# Reshaping a nanobody against a MarR family regulator

Our target is a MarR family transcriptional regulator from Fulvivirga.

Target sequence: MNIFDPLDQNIKKDVKIVAALERISHAFKVLQLREGKDRQLSPIQIQIMFFIQFHAAELCTVSHLAREFDLTKATVSDAVRVLLQKGLVEKTMDSTDSRSYYIKPTVEGQREINNMKDFGMPVLKSLKGLSTDEKNNLLNALFEIIRHLNKAGVISVQRICHNCAFYEKKEGQHFCNLLKSGLADADIRMDCPEFVAGN

Starting nanobody, numbered sequentially along the chain: QVQLQESGGGLVQAGGSLRLSCAASGSTFGLYVFDWDRQAPGKQRELVATILVNGRTAYADSVKGRFTISRDNAKNTVYLQMNSLKPEDTAVYYCNAKRGFYFFLLLSYWGQGTQVTVSS

This is the structural model for those sequences.
């Protein structure tokens, strides 16, 4: 008997939650494909452009992007080649390793990202009807699901405070041992630059 | 959310210099990409300079070599040093803070703008 036995009320709820998550994942795919079609960019090309704009140069290599998106280096390299040919990204040589390069956006690439600023807004707007408590509970539940998927090897990279070696919960409060301070829910980082895997 | 306040605009003679400041509120200043945009009368707003989270910069061709964007994370402030100013640089200058969430969401916050007027 699996956990999806329809006679168990908790199992029925769990199945509905999984189905809902799958439908939300589909909505993200639809929004990415729609945005990319208008700009002749694939979803992975859009994802790379967003990533390199907001992450440290050391993370902006083909090898790391392959890990970040759970794709082959060949797939990422092909996507980067197209972005280079379109003048949306450029190579930056040699910060500390003379044989490696980082990928960074050009001014035109920045303009393209700025023009995509609204494609995720339908999802953000869908949250407006939720109370603060509903949002907090949902956020915490989603973080736990992501943690389990990462431990199971389904997601290769995550940098959420709850999964960081510096994180601890003190007397019901989130605490960061690197910052030596408590963290309100709004201070929890989904993509912390100082993340160290632990816990 | 982020609140932005620009300052340092004013009237200057051609060939002069000005330094614009953009003071940002918020504990996550270091996670934002900052742009300076400008809008001249009768023209569309244009990206002038950008500074990424990692400190790398990019400039529009019209200002390259004359303008320098910088950031001071300790003071939560972004600067635009404008040298060798020309009448064509006359515009309202806006600070823009941008934060992306992984792959689909871009949050963007704008200041009120500061006027720069370059007389010939």
């Amino acid at each position: 008997m699996n956990i999806f036995d329809p006679l168990d009320q908790n199992i029925k709820k769990d199945v509905k939650i999984v189905a809902a998550l799958e439908r939300i994942s589909h909505a993200f795919k639809v929004l990415q494909l729609r945005e990319g079609k208008d700009r002749q960019l694939s979803p992975i090309q859009i994802q790379i452009m967003f990533f390199i704009q907001f992450h440290a140069a050391e993370l902006c290599t083909v090898s790391h992007l392959a890990r970040e998106f759970d794709l082959t280096k060949a797939t990422v390299s092909d996507a980067v080649r197209v972005l280079l040919q379109k003048g949306l990204v450029e190579k930056t040589m040699d910060s500390t390793d003379s044989r490696s390069y980082y990928i960074k956006p050009t001014v035109e690439g920045q303009r393209e990202i700025n023009n995509m600023k609204d494609f995720g807004m339908p999802v953000l707007k869908s949250l407006k009807g939720l109370s603060t408590d509903e949002k907090n509970n949902l956020l915490n539940a989603l973080f736990e699901i992501i943690r389990h998927l990462n431990k199971a090897g389904v997601i290769s990279v995550q940098r959420i405070c709850h999964n960081c070696a510096f994180y601890e919960k003190k007397e019901g409060q989130h605490f960061c041992n690197l910052l030596k301070s408590g963290l309100a829910d709004a201070d929890i980082r989904m993509d912390c630059p100082e993340f160290v895997a632990g816990n | 959310q982020v609140q932005l306040q620009e300052s340092g605009g004013g009237l200057v003679q051609a060939g002069g210099s000005l330094r614009l400041s953009c003071a940002a509120s918020g504990s996550t200043f270091g996670l934002y990409v900052f742009d300076w945009d400008r809008q001249a009368p009768g023209k569309q707003r244009e990206l002038v300079a950008t500074i990424l989270v990692n400190g790398r910069t990019a400039y529009a061709d019209s200002v390259k070599g004359r303008f320098t964007i910088s950031r001071d994370n300790a003071k939560n402030t972004v600067y635009l040093q404008m040298n060798s100013l020309k009448p064509e640089d006359t515009a309202v200058y806006y600070c823009n803070a941008k934060r992306g969430f992984y792959f689909f969401l871009l949050l963007s916050y704008w200041g009120q703008g500061t006027q720069v007027t370059v007389s010939s």

All structures and binding effects here are computed, and only experiments could confirm them.

## The surface around target Gln110

We begin with K98R, in the binder's CDR3, and predicted affinity decreases. Lys98 hydrogen bonds to target Gln110 and Asn114, whereas the arginine mutant cannot be placed reliably on the target. The charge is the same, so perhaps the longer side chain and its broad guanidinium group cannot meet those amides as lysine does. The starting design remains our best so far, the incumbent.

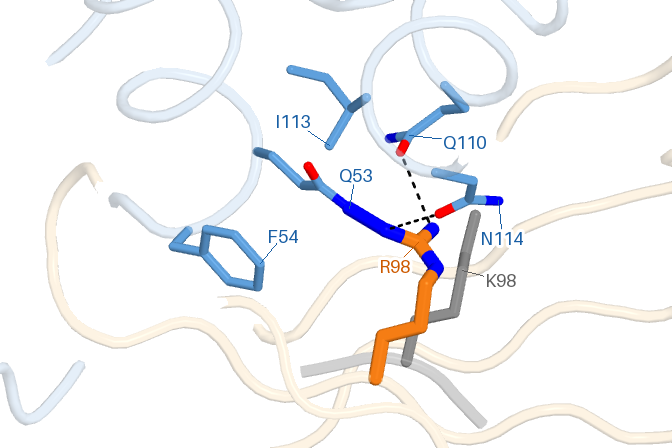
K98R near target Gln110 and Asn114, with the old side chain in gray, the new in orange and target residues in blue. These views use one predicted model apiece and draw its polar contacts as dashes; only those that persist from model to model count as bonds in the text.

Next is T50R, in CDR2, and the modelled interface deteriorates sharply. Thr50 only grazes target Gln110, and with arginine no dependable binding arrangement emerges. A plausible reading is that there is too little room here for a long, charged side chain. We keep threonine.

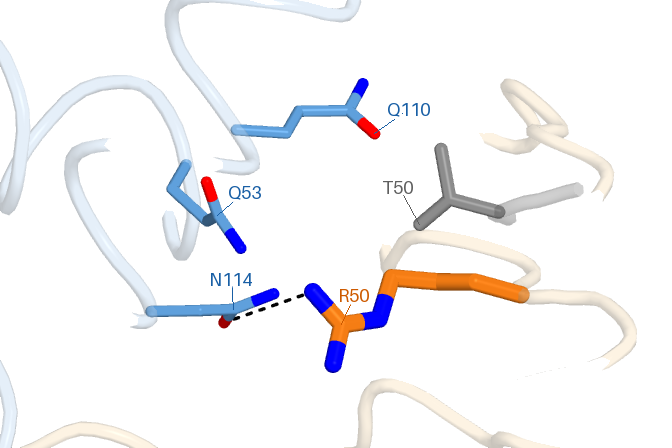
T50R with target Gln53, Gln110 and Asn114.

## Around target Gln53 and Phe54

With L52I, in CDR2, predicted affinity increases greatly. Leucine rests against target Pro105; isoleucine keeps that contact and adds target Gln53. Next door, binder Val53 gains a backbone-to-backbone hydrogen bond with Gln53 and settles against both Gln53 and target Phe54, although binder Leu106 loses touch with target Lys117. Moving the side chain's branch closer to the backbone appears to seat the loop better. This mutant becomes the incumbent.

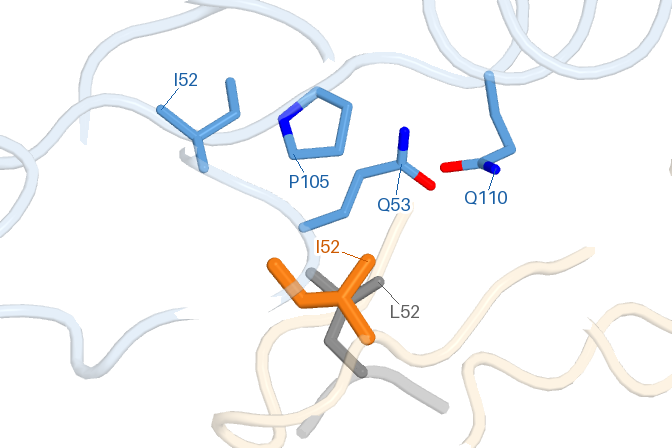
L52I with the target's Ile52, Gln53, Pro105 and Gln110.

Now take L106K, in CDR3, which brings a large decrease in predicted affinity. Leu106 lies against target Phe50, Phe54 and Ile113, while its backbone hydrogen bonds to target Asp118. The lysine mutant has no trustworthy placement. Burying a charge among such hydrophobic side chains is costly, which is the likely explanation, and leucine stays.

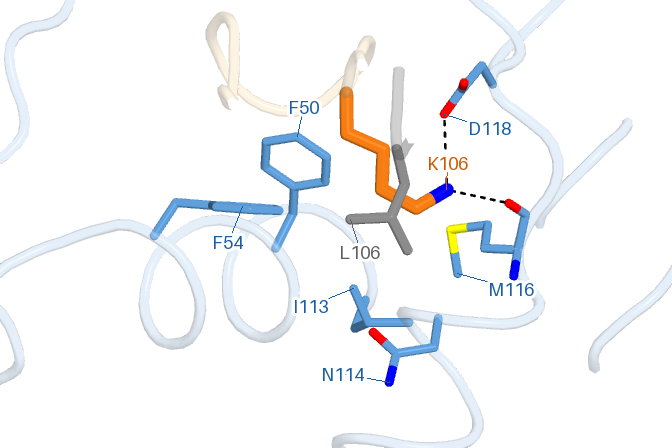
L106K with target Phe50, Phe54, Ile113 and Asp118.

What about V33I, in CDR1? The modelled interface deteriorates severely. Either side chain contacts target Gln53 and Phe54, so look instead at CDR2: binder Ile52 loses target Gln53 and Pro105, and binder Val53 loses its backbone hydrogen bond. One extra carbon seems enough to shift the binder and unseat a neighbouring loop. The incumbent keeps valine.

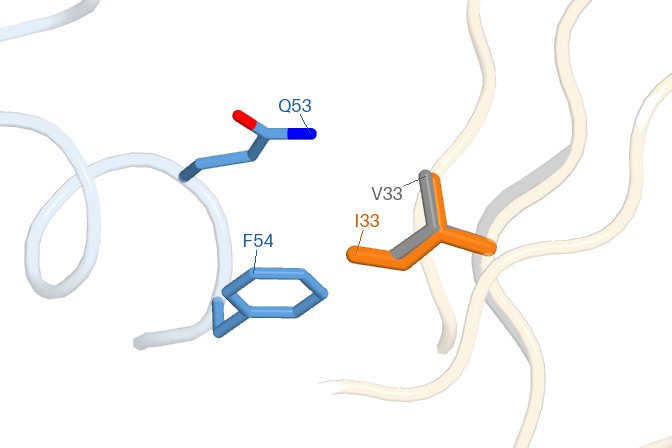
V33I with target Gln53 and Phe54, the old binder superimposed on the new pose.

## CDR2 beside target Lys104

The mutation R56S increases predicted affinity. Arginine and serine both touch target Lys104, so the gain may come from removing a positive charge beside another. Elsewhere, binder Leu47 picks up target Arg111 and binder Leu106 regains target Lys117, while the binder's Leu105 and Leu106 give up their contacts with target Asp118. We carry Ser56 forward alongside Ile52.

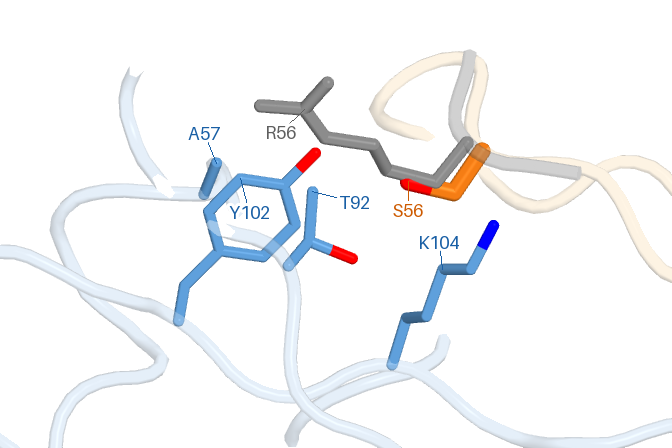
R56S with the target's Ala57, Thr92, Tyr102 and Lys104.

## CDR3 and its neighbouring loops

With L107G, predicted affinity is essentially unchanged. Leu107 only brushes target Leu124, and glycine makes no lasting contact. Nearby contacts are reshuffled: target Phe28, for example, trades binder Phe104 for binder Phe103. The leucine side chain seems dispensable, but removing it offers no advantage, and the incumbent stands.

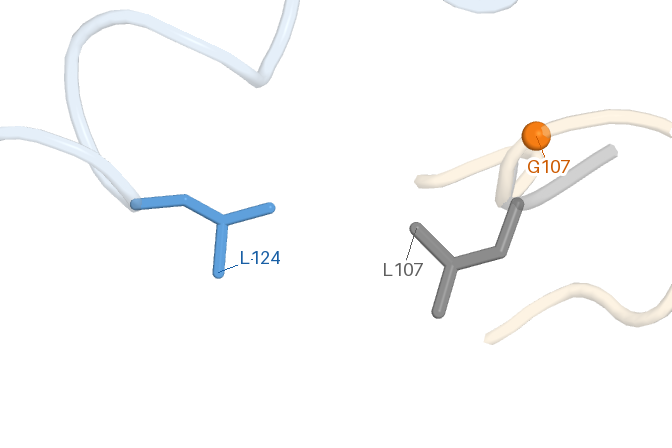
L107G with target Leu124.

The next mutant combines I52L with F103G, and the modelled interface deteriorates. The restored leucine still touches target Gln53 and Pro105, but binder Val53 no longer nestles against Gln53. Phe103 leans on target Gln32 and Gln47, whereas glycine only skims that region. Binder Lys98 does gain a hydrogen bond to target Asn114. Either mutation, or both, could account for the decline, and neither is kept.

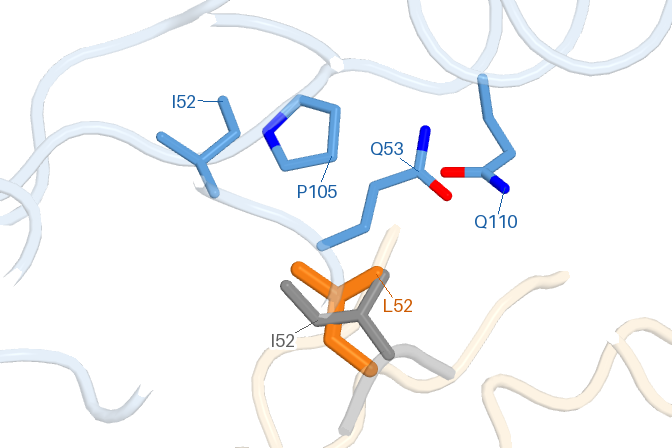
I52L with the target's Ile52, Gln53, Pro105 and Gln110.

L105I leaves the modelled interface about as good as before. Leucine contacts target Leu124, while isoleucine contacts target Gly120 instead, and binder Leu106 gains a contact with target Phe50. This looks like an even exchange of nonpolar packing, so we stay with leucine.

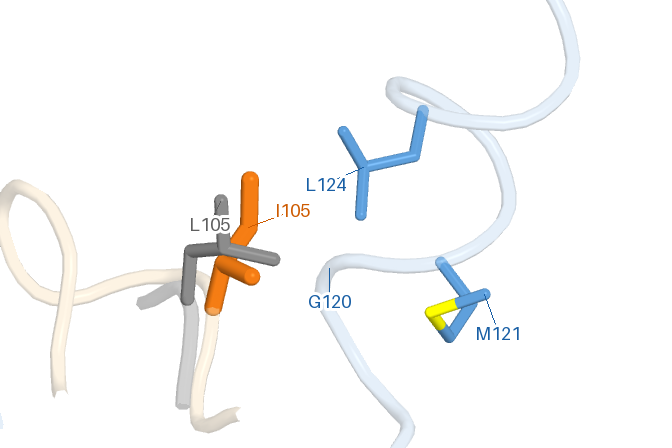
L105I with target Gly120, Met121 and Leu124.

Now pair G30R, in CDR1, with F103T, in CDR3: predicted affinity increases. Gly30 has no stable partner, but arginine forms a salt bridge with target Glu194. Thr103 gives up phenylalanine's contact with target Gln32, hydrogen bonds to target Gln47 and fits against target Phe50, Phe51 and Phe69. With a hydroxyl and a methyl group, threonine plausibly suits a site where an amide sits among aromatic rings.

Further off, binder Thr50 and Lys98 gain hydrogen bonds to target Gln110 and Asn114, respectively, and binder Tyr102 meets target Phe51, while binder Leu106 loses target Ile113. Neither mutation is tested alone, so we cannot divide the credit. Both enter the incumbent.

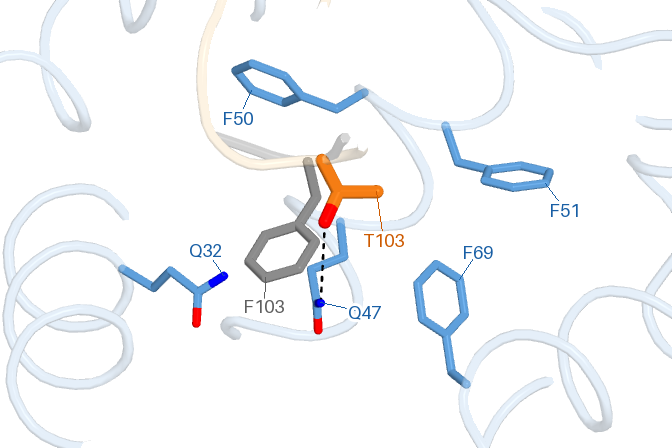
F103T with target Gln32, Gln47, Phe50, Phe51 and Phe69.

R99E reverses a charge in CDR3, and predicted affinity holds steady. Both side chains make only glancing contact with target Phe54, which suggests that charge matters little here. Binder Thr50 loses its hydrogen bond to target Gln110 at no evident cost. We retain arginine.

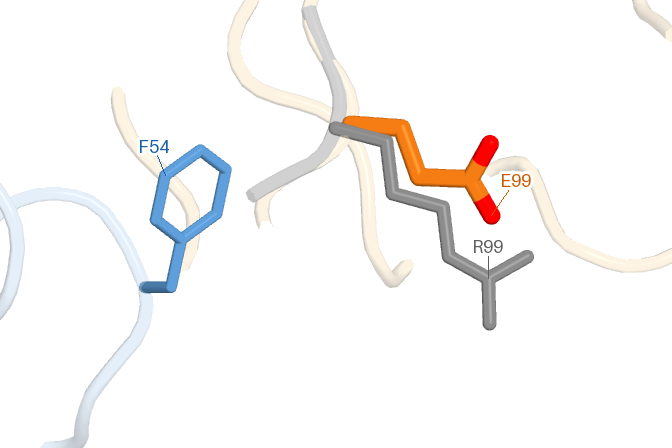
R99E with target Phe54.

Put I52H together with F104Y, and predicted affinity decreases steeply. His52 keeps the contacts with target Gln53 and Pro105 and even hydrogen bonds to the Gln53 backbone. But binder Val53 loses its own backbone bond there, and both it and binder Val33 stop packing against Gln53.

Meanwhile, Phe104 is surrounded by the target's Phe28, Leu31, Gln32, Phe119, Gly120 and Val123, of which tyrosine retains only Phe28 and Phe119. Histidine may disturb the seating of CDR2, and a hydroxyl may be unwelcome in that largely hydrophobic pocket. This mutant cannot separate those ideas, and we leave both mutations behind.

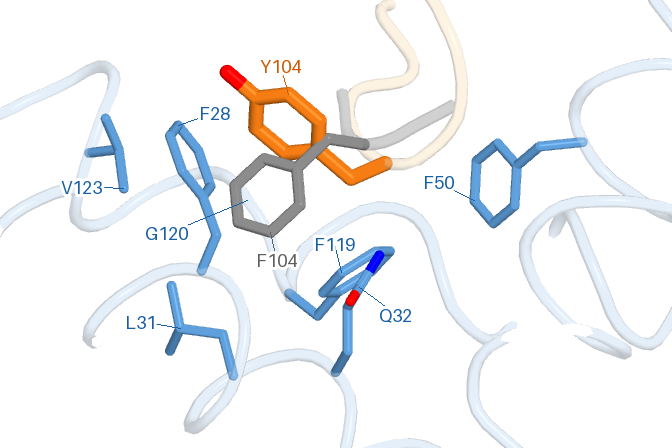
F104Y with the target's Phe28, Leu31, Gln32, Phe119, Gly120 and Val123.

## Near target Lys117 and Pro193

For S108D, in CDR3, the modelled interface comes out about level. Serine touches target Lys117, and aspartate adds a salt bridge to it. However, binder Arg99 now sits near the like-charged target Arg189, and binder Thr103 loses target Phe50. These changes, or the cost of stripping water from the charges, may cancel the benefit. Serine stays.

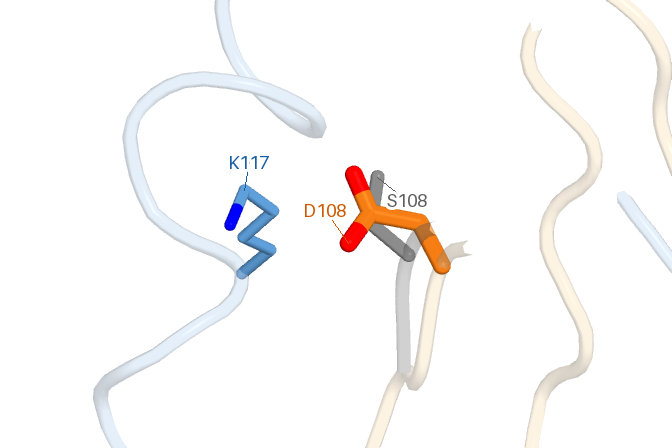
S108D with target Lys117.

Combining V53I with S108T makes no appreciable difference to predicted affinity. Ile53 preserves the backbone hydrogen bond to target Gln53 and the contact with target Phe54, though not the packing against Gln53. Thr108 scarcely reaches target Lys117. Binder Ser56 gains a hydrogen bond to target Tyr102, while binder Thr50 loses its bond to target Gln110 and binder Leu106 leaves target Phe50. The changes apparently balance, and neither mutation is adopted.

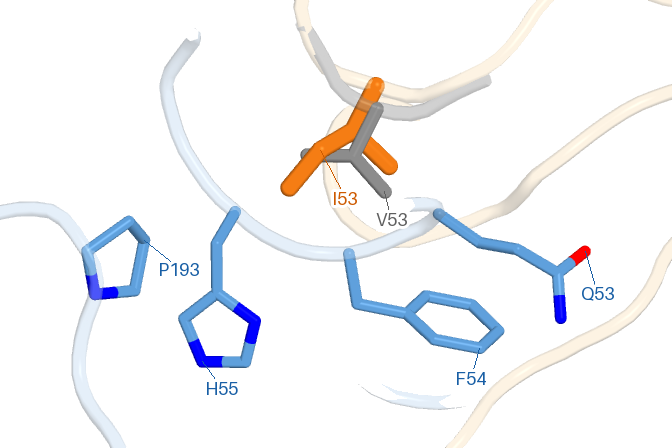
V53I with target Gln53, Phe54, His55 and Pro193.

With L31V, in CDR1, predicted affinity stays much the same. Leucine rests on target Pro193, whereas the shorter valine only grazes target Phe54 and Arg189. Binder Lys98 also loses its packing against target Asn114. These contacts seem to contribute little, and the incumbent is unchanged.

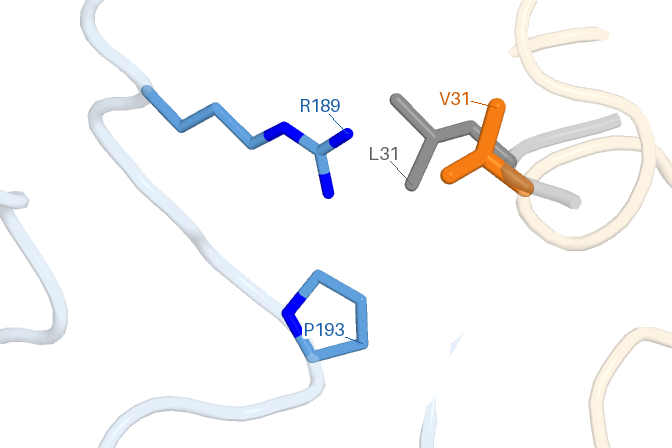
L31V with target Arg189 and Pro193.

## The interface as a whole

The best design carries G30R, L52I, R56S and F103T, and its predicted affinity is far higher than that of the starting nanobody.

Its sequence: QVQLQESGGGLVQAGGSLRLSCAASGSTFRLYVFDWDRQAPGKQRELVATIIVNGSTAYADSVKGRFTISRDNAKNTVYLQMNSLKPEDTAVYYCNAKRGFYTFLLLSYWGQGTQVTVSS

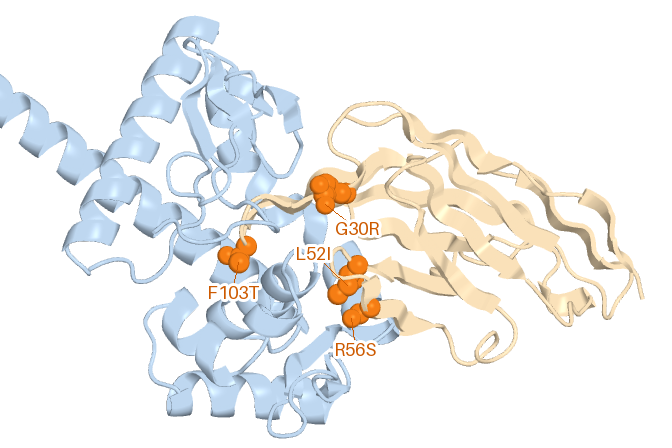
The final complex, with the target in pale blue, the binder in pale orange and the side chains changed by G30R, L52I, R56S and F103T as orange spheres.

So what does this target want? Around its Gln53 and Phe54, the predictions favor precisely sized, branched hydrophobic residues on the binder: Val33 and Ile52, with the backbone of residue 53 hydrogen bonded to the target. In CDR3 they favor Phe104 in the pocket by target Phe28 and Phe119, and Leu106 against target Phe50 and Phe54. The polar patch at target Gln110 and Asn114 is served by binder Thr50 and Lys98. The predictions also prefer a small, neutral Ser56 beside target Lys104 and, as a pair, Arg30 facing target Glu194 with Thr103 facing target Gln47.

They argue against arginine at binder positions 50 and 98, lysine at 106 and extra bulk at 33, and against the combinations I52L with F103G and I52H with F104Y. Binder positions 31, 53, 99, 105, 107 and 108 tolerate the substitutions tried without predicted gain, even when a salt bridge appears. Above all, the predictions favor keeping CDR2 closely seated and the hydrophobic core of CDR3 intact.